# Shaping a nanobody against a bacterial ATPase domain

The target, from a Pseudodesulfovibrio protein with a histidine kinase/HSP90-like ATPase domain: MQAIVRWVVMPRRADVAIINAGLEAWMAVERFAPIDSRRLQVCVEGVFSYCVGAIRAGGGAEDIAVTLFRIDERLRVLIQHSGPPGEWDDCLKLDGCPSIKRTSFDAMGLFIARELLHSLSCDSRYDMAAGASLRTYDLAYLPGQGSVPR

The starting nanobody: QVQLVESGGGLVQAGGSLKVSCAASGRIPLLILMAWFRQAPGKEREFVSGIWIIGGKSYADSVKGRFTISRDNTKNTVSLQMDSLKPEDTAVYYCAASDTMLFGGDDPESYAYWGQGTQVTVSS

The predicted pose of the binder on its target:
Amino acid sequence: MQAIVRWVVMPRRADVAIINAGLEAWMAVERFAPIDSRRLQVCVEGVFSYCVGAIRAGGGAEDIAVTLFRIDERLRVLIQHSGPPGEWDDCLKLDGCPSIKRTSFDAMGLFIARELLHSLSCDSRYDMAAGASLRTYDLAYLPGQGSVPR
Amino acid sequence: QVQLVESGGGLVQAGGSLKVSCAASGRIPLLILMAWFRQAPGKEREFVSGIWIIGGKSYADSVKGRFTISRDNTKNTVSLQMDSLKPEDTAVYYCAASDTMLFGGDDPESYAYWGQGTQVTVSS
């Protein structure tokens, strides 16, 4: 149950590249296929950007924490912040979200991640130290499933 | 290392239809977003249509209702069906693709991979 690595970054979309460089390096050393590495990186890009959008829409600048875990061949990435909820958080609890025809880039990133991941969920808990809800996005990735939608 | 090759351009009368296609080959990355841009002589390259790997589509206002984008993820192809063509649609049509979520979809700078283009000419 131990974190492999944890990043804490400012809510800037381009700064996900720091996280993804680390993911790429670690997954290469651990001999994951490059396609699995790239798929997980895209999911992290999508959910991270979605969180940045929610934080900035609320007028804030809360840091985003990203933590990598490994359980056997399964990977989990937790993306956490104490900013406001994203517009589509409740949709992650529903079986099937509404079709998005033309939408913000951040919302599409979330749904691409949902399709590529084994599971994507969101939970919130009140953090007494922060005086705000802590939001946790749980990205579960199962390597070796090489299919893409359609 | 990925190569995008367009096909299907040509000359057509106003009101006619044409289908352009783009195939990816070589070392194909995960193509998150594929799009069509166009450039008329003396003008800037402009977004026409895009399609996400999960099937979501977008269109420039000038082509909505007339153009239909589609993709085949098993063949790594994207196509643009162009109906009710107008002389204003005359341009070189470029296939573009992105393997990242970091940048917006309408901006040419969001796309790392480009084809050489195919000419579409719509006569009056």

The site is mostly helical. The target's Val42, Phe105, Met108, Phe111 and Ile112 offer nonpolar surface, bordered by charged Arg38, Arg39, Glu45 and Glu115, with Val148 and Pro149 in a nearby loop.

Every structure and binding effect here is a computed estimate, and none has been measured. Each candidate mutates the working design, the best nanobody so far, and is compared with it. Numbering runs sequentially along each chain, without an antibody scheme.

## Candidate 1: I32T/W52D/L102Q

Ile32 in CDR1 rests on target Val42, Trp52 in CDR2 on target Phe105, Met108 and Ile112, and Leu102 in CDR3 on target Val16 and Glu45. What happens when all three become polar?

Prediction: Computed binding goes down sharply. Asp52 misses Phe105 and Gln102 misses Glu45, although binder Leu33 and Phe47 now reach Phe105. Trading a large aromatic ring for a charge on nonpolar surface is a plausible cause.

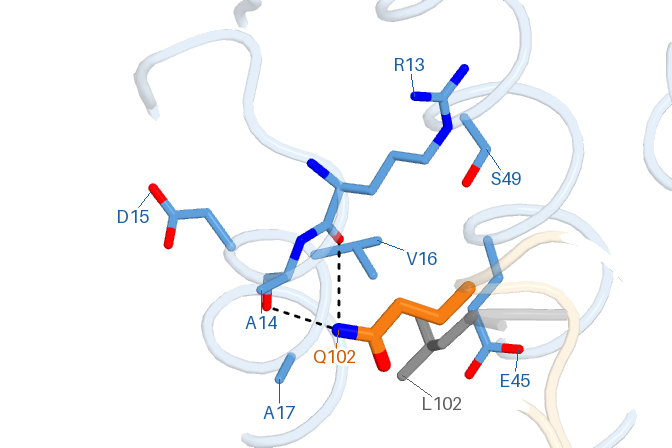
L102Q near target Arg13, Val16 and Glu45, with the old side chain gray, the new one orange and target residues blue. Only one of the repeated predictions is pictured each time, with dashes for its possible hydrogen bonds; some don't hold up in repeat predictions, and the text doesn't count them.

## Candidate 2: I54K/D99E/T100D

Ile54 in CDR2 lies against target Met108, Phe111, Ile112, Glu115 and Pro149. In CDR3, Asp99's backbone hydrogen-bonds to target Arg38, and Thr100 bonds to target Glu45. How do these charged replacements fare?

Prediction: The nanobody is far less likely to bind, by the model, which cannot place it reliably. Lysine may suit the largely hydrophobic patch poorly, and Asp100 could repel Glu45.

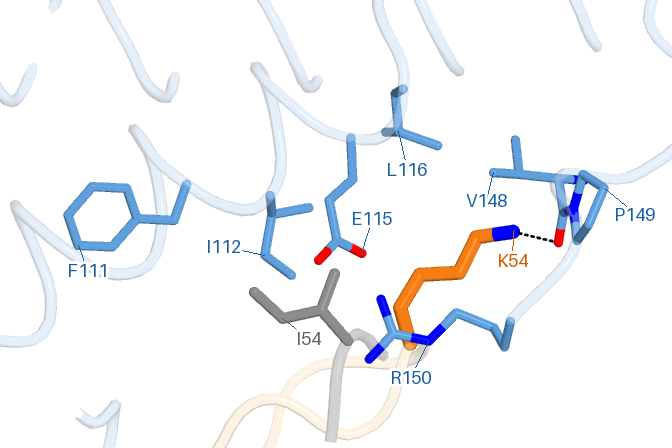
I54K beside target Phe111, Ile112, Glu115 and Pro149.

## Candidate 3: T100G/M101I/G104D

In CDR3, Thr100 and the backbone of Met101 both bond to target Glu45. Met101 also meets target Phe105, Gly109 and Ile112, while Gly104 grazes Phe105. What does remodelling this stretch do?

Prediction: The modelled interaction gets weaker. Ile101 keeps the backbone bond but exchanges Phe105 for Val42, and binder Leu102 leaves target Val16. Gly100 has no hydroxyl and loses its bond to Glu45, which may contribute.

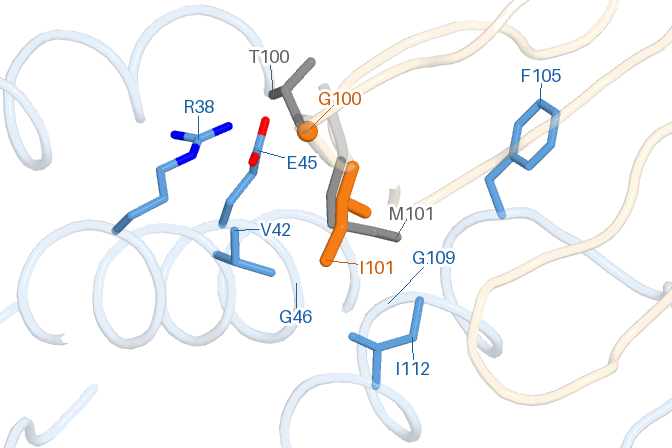
M101I and T100G near target Arg38, Val42, Glu45 and Ile112.

## Candidate 4: I32V/G55A

Ile32 touches target Val42, and Gly55 in CDR2 has no consistent partner. What follows from removing a carbon at one position and adding one at the other?

Prediction: The pair is predicted to be tolerated, with little change, and the working design stays. Val32 still meets Val42 and Ala55 gains no partner. A smaller branched hydrophobe seems sufficient at position 32.

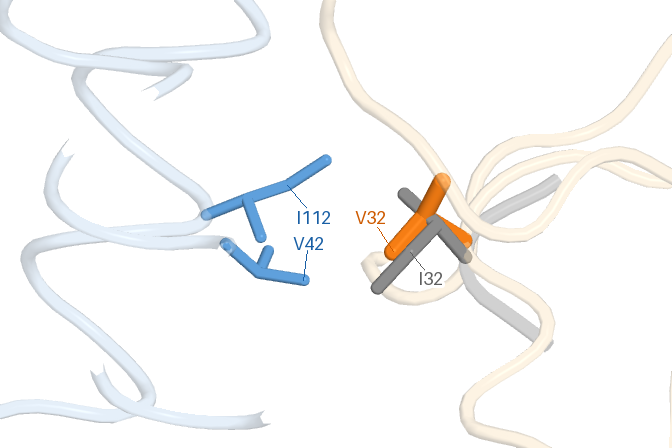
I32V with target Val42 and Ile112.

## Candidate 5: G55Y/Y59R/D99P

Neither Gly55 nor Tyr59 in CDR2 holds the target steadily, while Asp99 bonds through its backbone to target Arg38. How does the nanobody take these substitutions?

Prediction: They are predicted to be very damaging, leaving no dependable pose. Proline restricts the backbone and might distort CDR3, but the bulky Tyr55 or charged Arg59 could also be responsible.

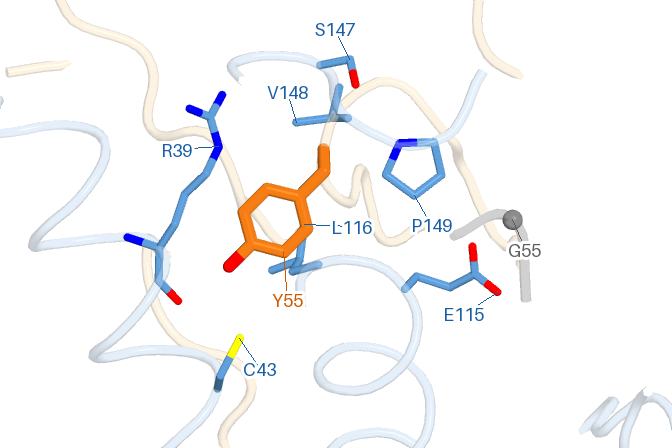
G55Y laid onto the working design's pose, near target Glu115, Val148 and Pro149.

## Candidate 6: I54V/M101Y/G105I

Ile54 and Met101 both press on target Ile112, and Met101 also bonds to target Glu45. Gly105 in CDR3 lacks a regular contact. What if the first shrinks and the others grow?

Prediction: Computed binding drops steeply, and the arrangement of the complex becomes uncertain. A rigid tyrosine may not fit where methionine lay against target Gly109, and replacing binder Gly105 may strain the loop.

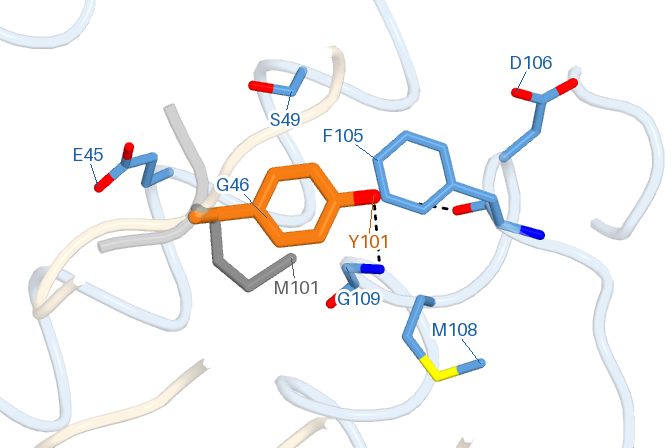
M101Y among target Glu45, Gly46, Phe105 and Gly109.

## Candidate 7: I32R/G56Y/G105L

Ile32 sits on target Val42, Gly56 in CDR2 brushes target Ile100 and Met108, and binder Gly105 has no steady partner. What do larger side chains do here?

Prediction: They are predicted to diminish binding greatly, and no trustworthy pose emerges. Arginine brings charge to a hydrophobic contact, and either glycine replacement could crowd its surroundings.

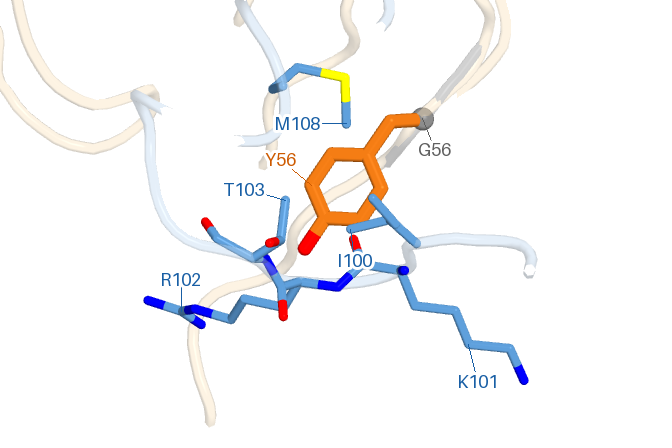
G56Y laid onto the working design's pose, near target Ile100, Thr103 and Met108.

## Candidate 8: Y59D/M101Y/L102D

Tyr59 makes no lasting contact, whereas Met101 and Leu102 both lie against target Glu45. What comes of two aspartates and a tyrosine?

Prediction: The modelled interaction gets much weaker, without a convincing placement. Asp102 would put negative charge near Glu45. Tyr101 is again a suspect, though it never appears alone.

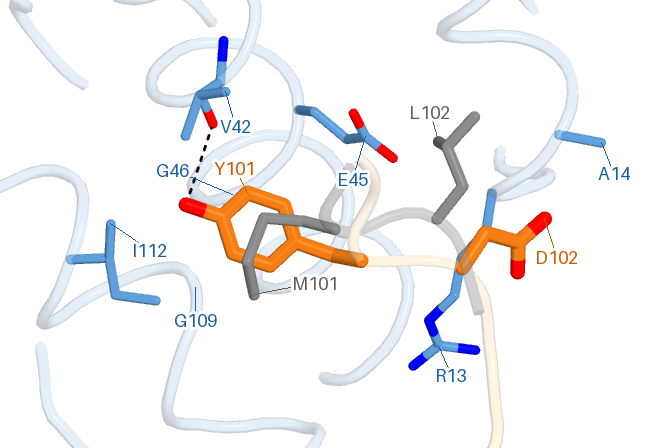
M101Y and L102D near target Arg13, Glu45 and Gly109.

## Candidate 9: P29L/S58Y

Pro29 in CDR1 and Ser58 in CDR2 both lack steady contact with the target. What is the effect of enlarging them?

Prediction: Computed binding goes up, and this becomes the working design. Leu29 reaches target Pro34, Ile35 and Arg38, while Tyr58 finds no regular partner. The added CDR1 packing is the likelier explanation, although the mutations are not separated.

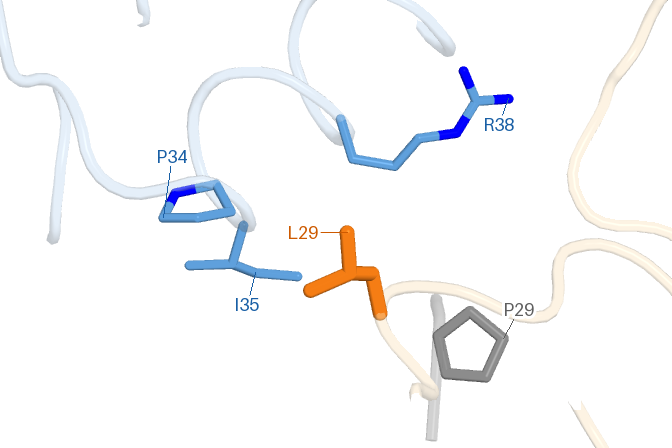
P29L beside target Pro34, Ile35 and Arg38.

## Candidate 10: I32M/G105Y

Ile32 meets target Val42, and binder Gly105 now skims target Phe105. How do a longer chain and an aromatic ring fare?

Prediction: By the model, this candidate is much less likely to bind. Met32 adds target Ile112, but Tyr105 still only skims Phe105, and binder Leu29 loses Pro34 and Ile35. The extra bulk may shift the loops, so a new contact need not mean a better fit.

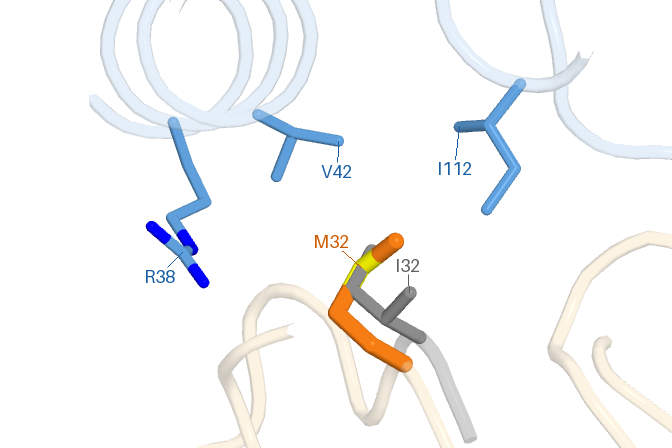
I32M near target Arg38, Val42 and Ile112.

## Candidate 11: L30A/L102S

Leu30 in CDR1 covers target Arg39 and Val42, and Leu102 covers target Val16 and Glu45. What happens with small residues in their place?

Prediction: Computed binding falls a long way, and the model settles on no reliable complex. Shortening both leucines probably strips packing from two separate parts of the interface.

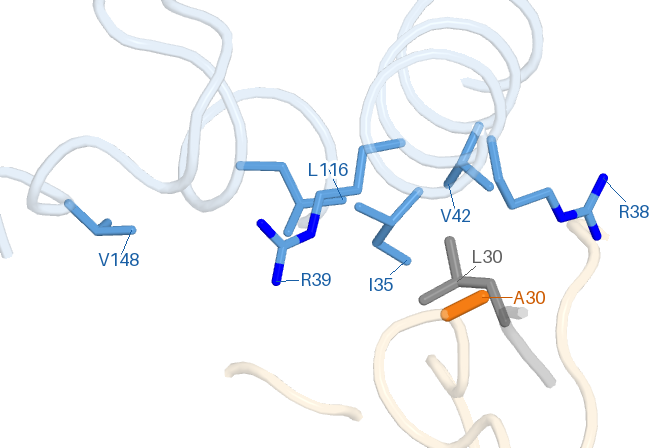
L30A near target Arg38, Arg39 and Val42.

## Candidate 12: I54V/L102I

Ile54 spans the patch around target Met108, Phe111 and Ile112, while Leu102 touches target Val16 and Glu45. What do close chemical relatives do?

Prediction: The swaps are predicted to diminish binding. Ile102 keeps its partners and adds target Arg13, but Val54 no longer reaches Met108 or Phe111, and binder Ile53 leaves Ile112. Valine appears too short for this patch.

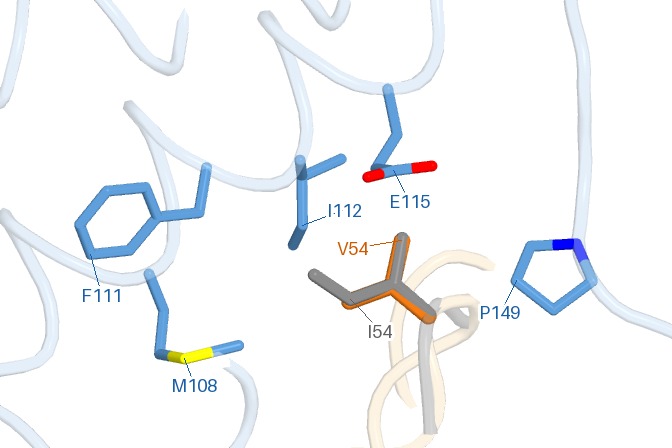
I54V with target Met108, Phe111, Ile112, Glu115 and Pro149.

## Candidate 13: L30M/T100S

Leu30 lies on target Arg39 and Val42, and Thr100 hydrogen-bonds to target Glu45. What follows from methionine and serine here?

Prediction: Computed binding holds about level, so the working design is unchanged. Met30 keeps its partners and adds target Arg38 and Leu116, while Ser100 retains the hydrogen bond. Preserving a sizeable hydrophobe and a hydroxyl seems to be enough.

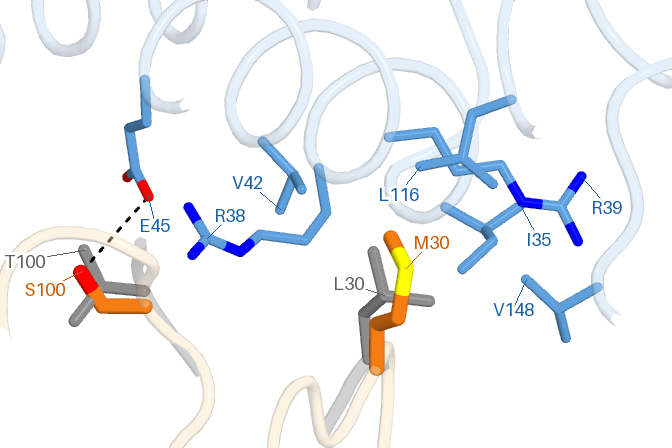
L30M and T100S near target Arg39, Val42, Glu45 and Leu116.

## Candidate 14: L29Y/D99T/L102F

Leu29 touches target Pro34, Ile35 and Arg38, Asp99's backbone bonds to Arg38, and Leu102 meets target Val16 and Glu45. How do two aromatics and a threonine compare?

Prediction: The combination is predicted to be severely damaging. Tyr29 and Thr99 keep the old contacts, and Phe102 loses only Val16. The contacts do not explain so large a fall.

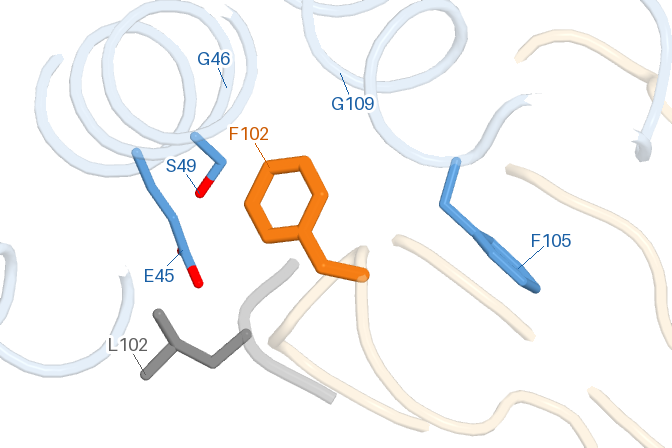
L102F near target Glu45, Ser49 and Phe105, with the old binder laid onto the new pose.

## Candidate 15: G55Q/M101I

Gly55 has no stable partner. Met101 bonds through its backbone to target Glu45 and packs against target Gly46, Phe105, Gly109 and Ile112. What do glutamine and isoleucine bring?

Prediction: The pair is predicted to boost binding and is carried forward. Gln55 rests on target Pro149 and hydrogen-bonds to the backbone of target Arg150. Ile101 keeps the Glu45 bond but gives up Phe105 and Ile112. Since M101I also appears in the weaker candidate 3, Gln55 is the more plausible contributor, though this is unproven.

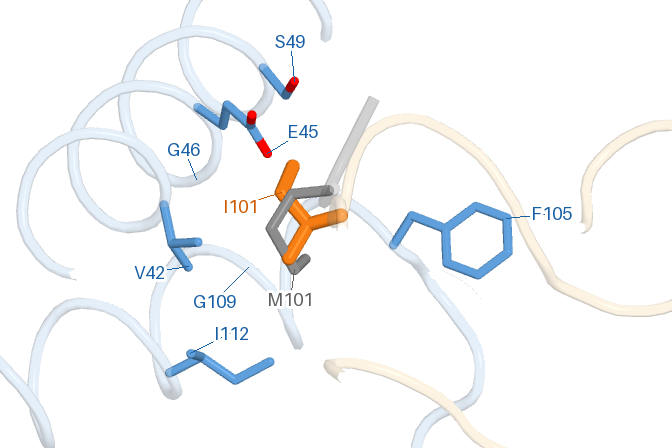
M101I among target Glu45, Gly46, Gly109 and Ile112.

## Candidate 16: L30D/I54M

Leu30 now contacts target Ile35, Arg38, Arg39 and Val42, and Ile54 still covers the patch around target Phe111. What happens with an acid beside the arginines and an unbranched chain at 54?

Prediction: The modelled interaction becomes far weaker. Asp30 forms a salt bridge with Arg39 but loses its other partners, and Met54 misses target Met108 and Phe111. An exposed ion pair apparently cannot repay the lost packing.

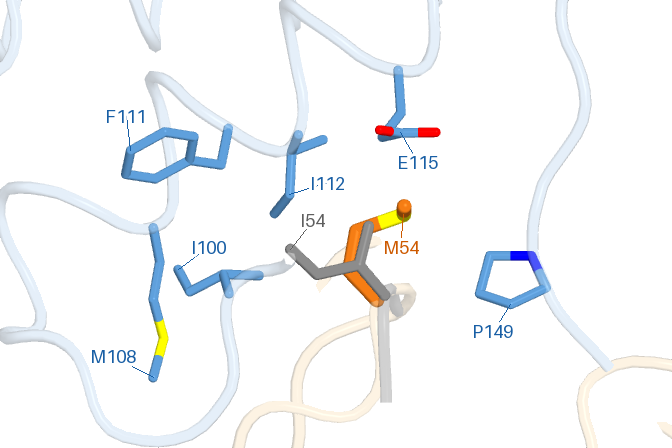
I54M near target Met108, Phe111, Ile112 and Pro149.

## Candidate 17: W52Y/T100A/L102R

Trp52 lies on target Phe105, Met108 and Ile112, Thr100 bonds to target Glu45, and Leu102 touches target Arg13, Val16 and Glu45. How do these replacements fare?

Prediction: Computed binding goes down heavily. Tyr52 keeps the same partners, but Ala100 loses the hydrogen bond. Arg102 merely grazes Phe105 and does not pair with Glu45. The two CDR3 losses are the likelier cause.

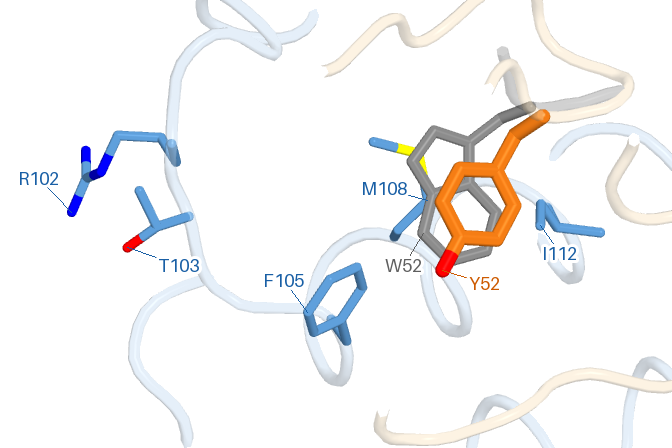
W52Y with target Phe105, Met108 and Ile112.

## Candidate 18: I28V/L33F/G56V

Ile28 and Leu33 in CDR1 have no steady partners, and Gly56 just brushes target Met108. What does this set of hydrophobic residues do?

Prediction: It is predicted to be advantageous and becomes the working design. Val28 stays clear of the target, Phe33 meets target Phe105, and Val56 meets target Ile100 and Met108. Binder Tyr58 and Phe103 also close on Phe105. Fuller coverage of this nonpolar surface probably outweighs losses elsewhere, including Leu102's contact with target Glu45.

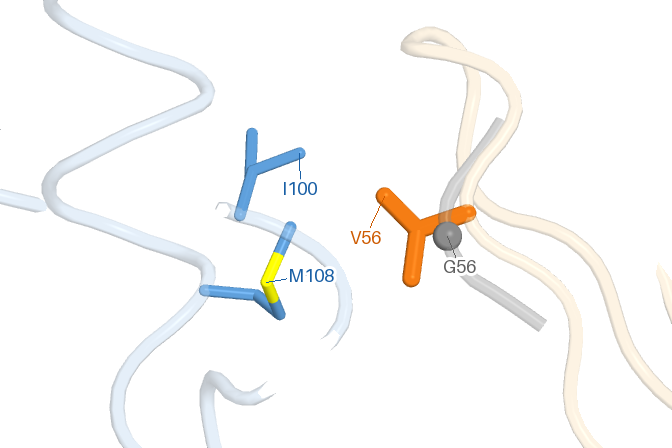
G56V beside target Ile100 and Met108.

## The resulting nanobody

The best design overall is candidate 18, carrying I28V/P29L/L33F/G55Q/G56V/S58Y/M101I. Its modelled interface is confident, and its predicted binding is far better than the starting nanobody's.

Its sequence: QVQLVESGGGLVQAGGSLKVSCAASGRVLLLIFMAWFRQAPGKEREFVSGIWIIQVKYYADSVKGRFTISRDNTKNTVSLQMDSLKPEDTAVYYCAASDTILFGGDDPESYAYWGQGTQVTVSS

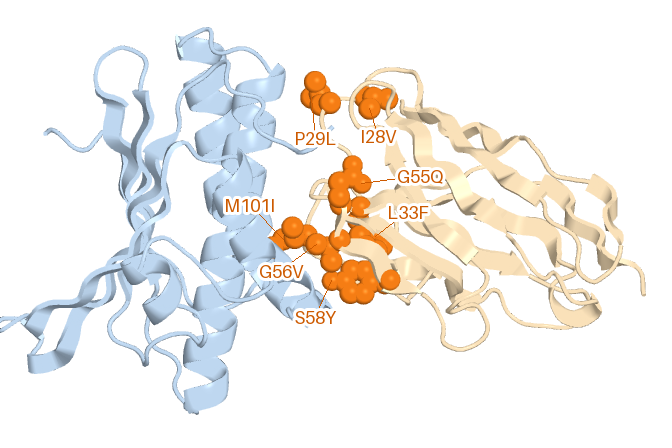
The whole final complex, with the target pale blue, the binder pale orange and side chains that differ from the start as orange spheres.

## What this target wants

The predictions favor broad hydrophobic coverage, though every mutation is tested in company, so individual roles are inferred. Binder Phe33, Trp52, Tyr58 and Phe103 gather around target Phe105, while Ile54 and Val56 cover target Ile100 and Met108. Isoleucine looks best at 54, where valine and methionine both lose Met108 and Phe111.

In CDR1, the model favors leucine at 29, leucine or methionine at 30, and isoleucine or valine at 32, covering the target helix from Pro34 to Val42. In CDR3, it favors methionine or isoleucine at 101 and leucine at 102.

The favored polar contacts are a threonine or serine hydroxyl at binder position 100 for target Glu45, backbone bonds from binder positions 99 and 101 to target Arg38 and Glu45, and bonds from binder Gln55 and framework Asn73 to the backbone of target Arg150 and Pro149.

The predictions argue against charges at binder positions 30, 32, 52, 54 and 102, losing the hydroxyl at 100, tyrosine at 101, and bulky replacements for binder Gly105.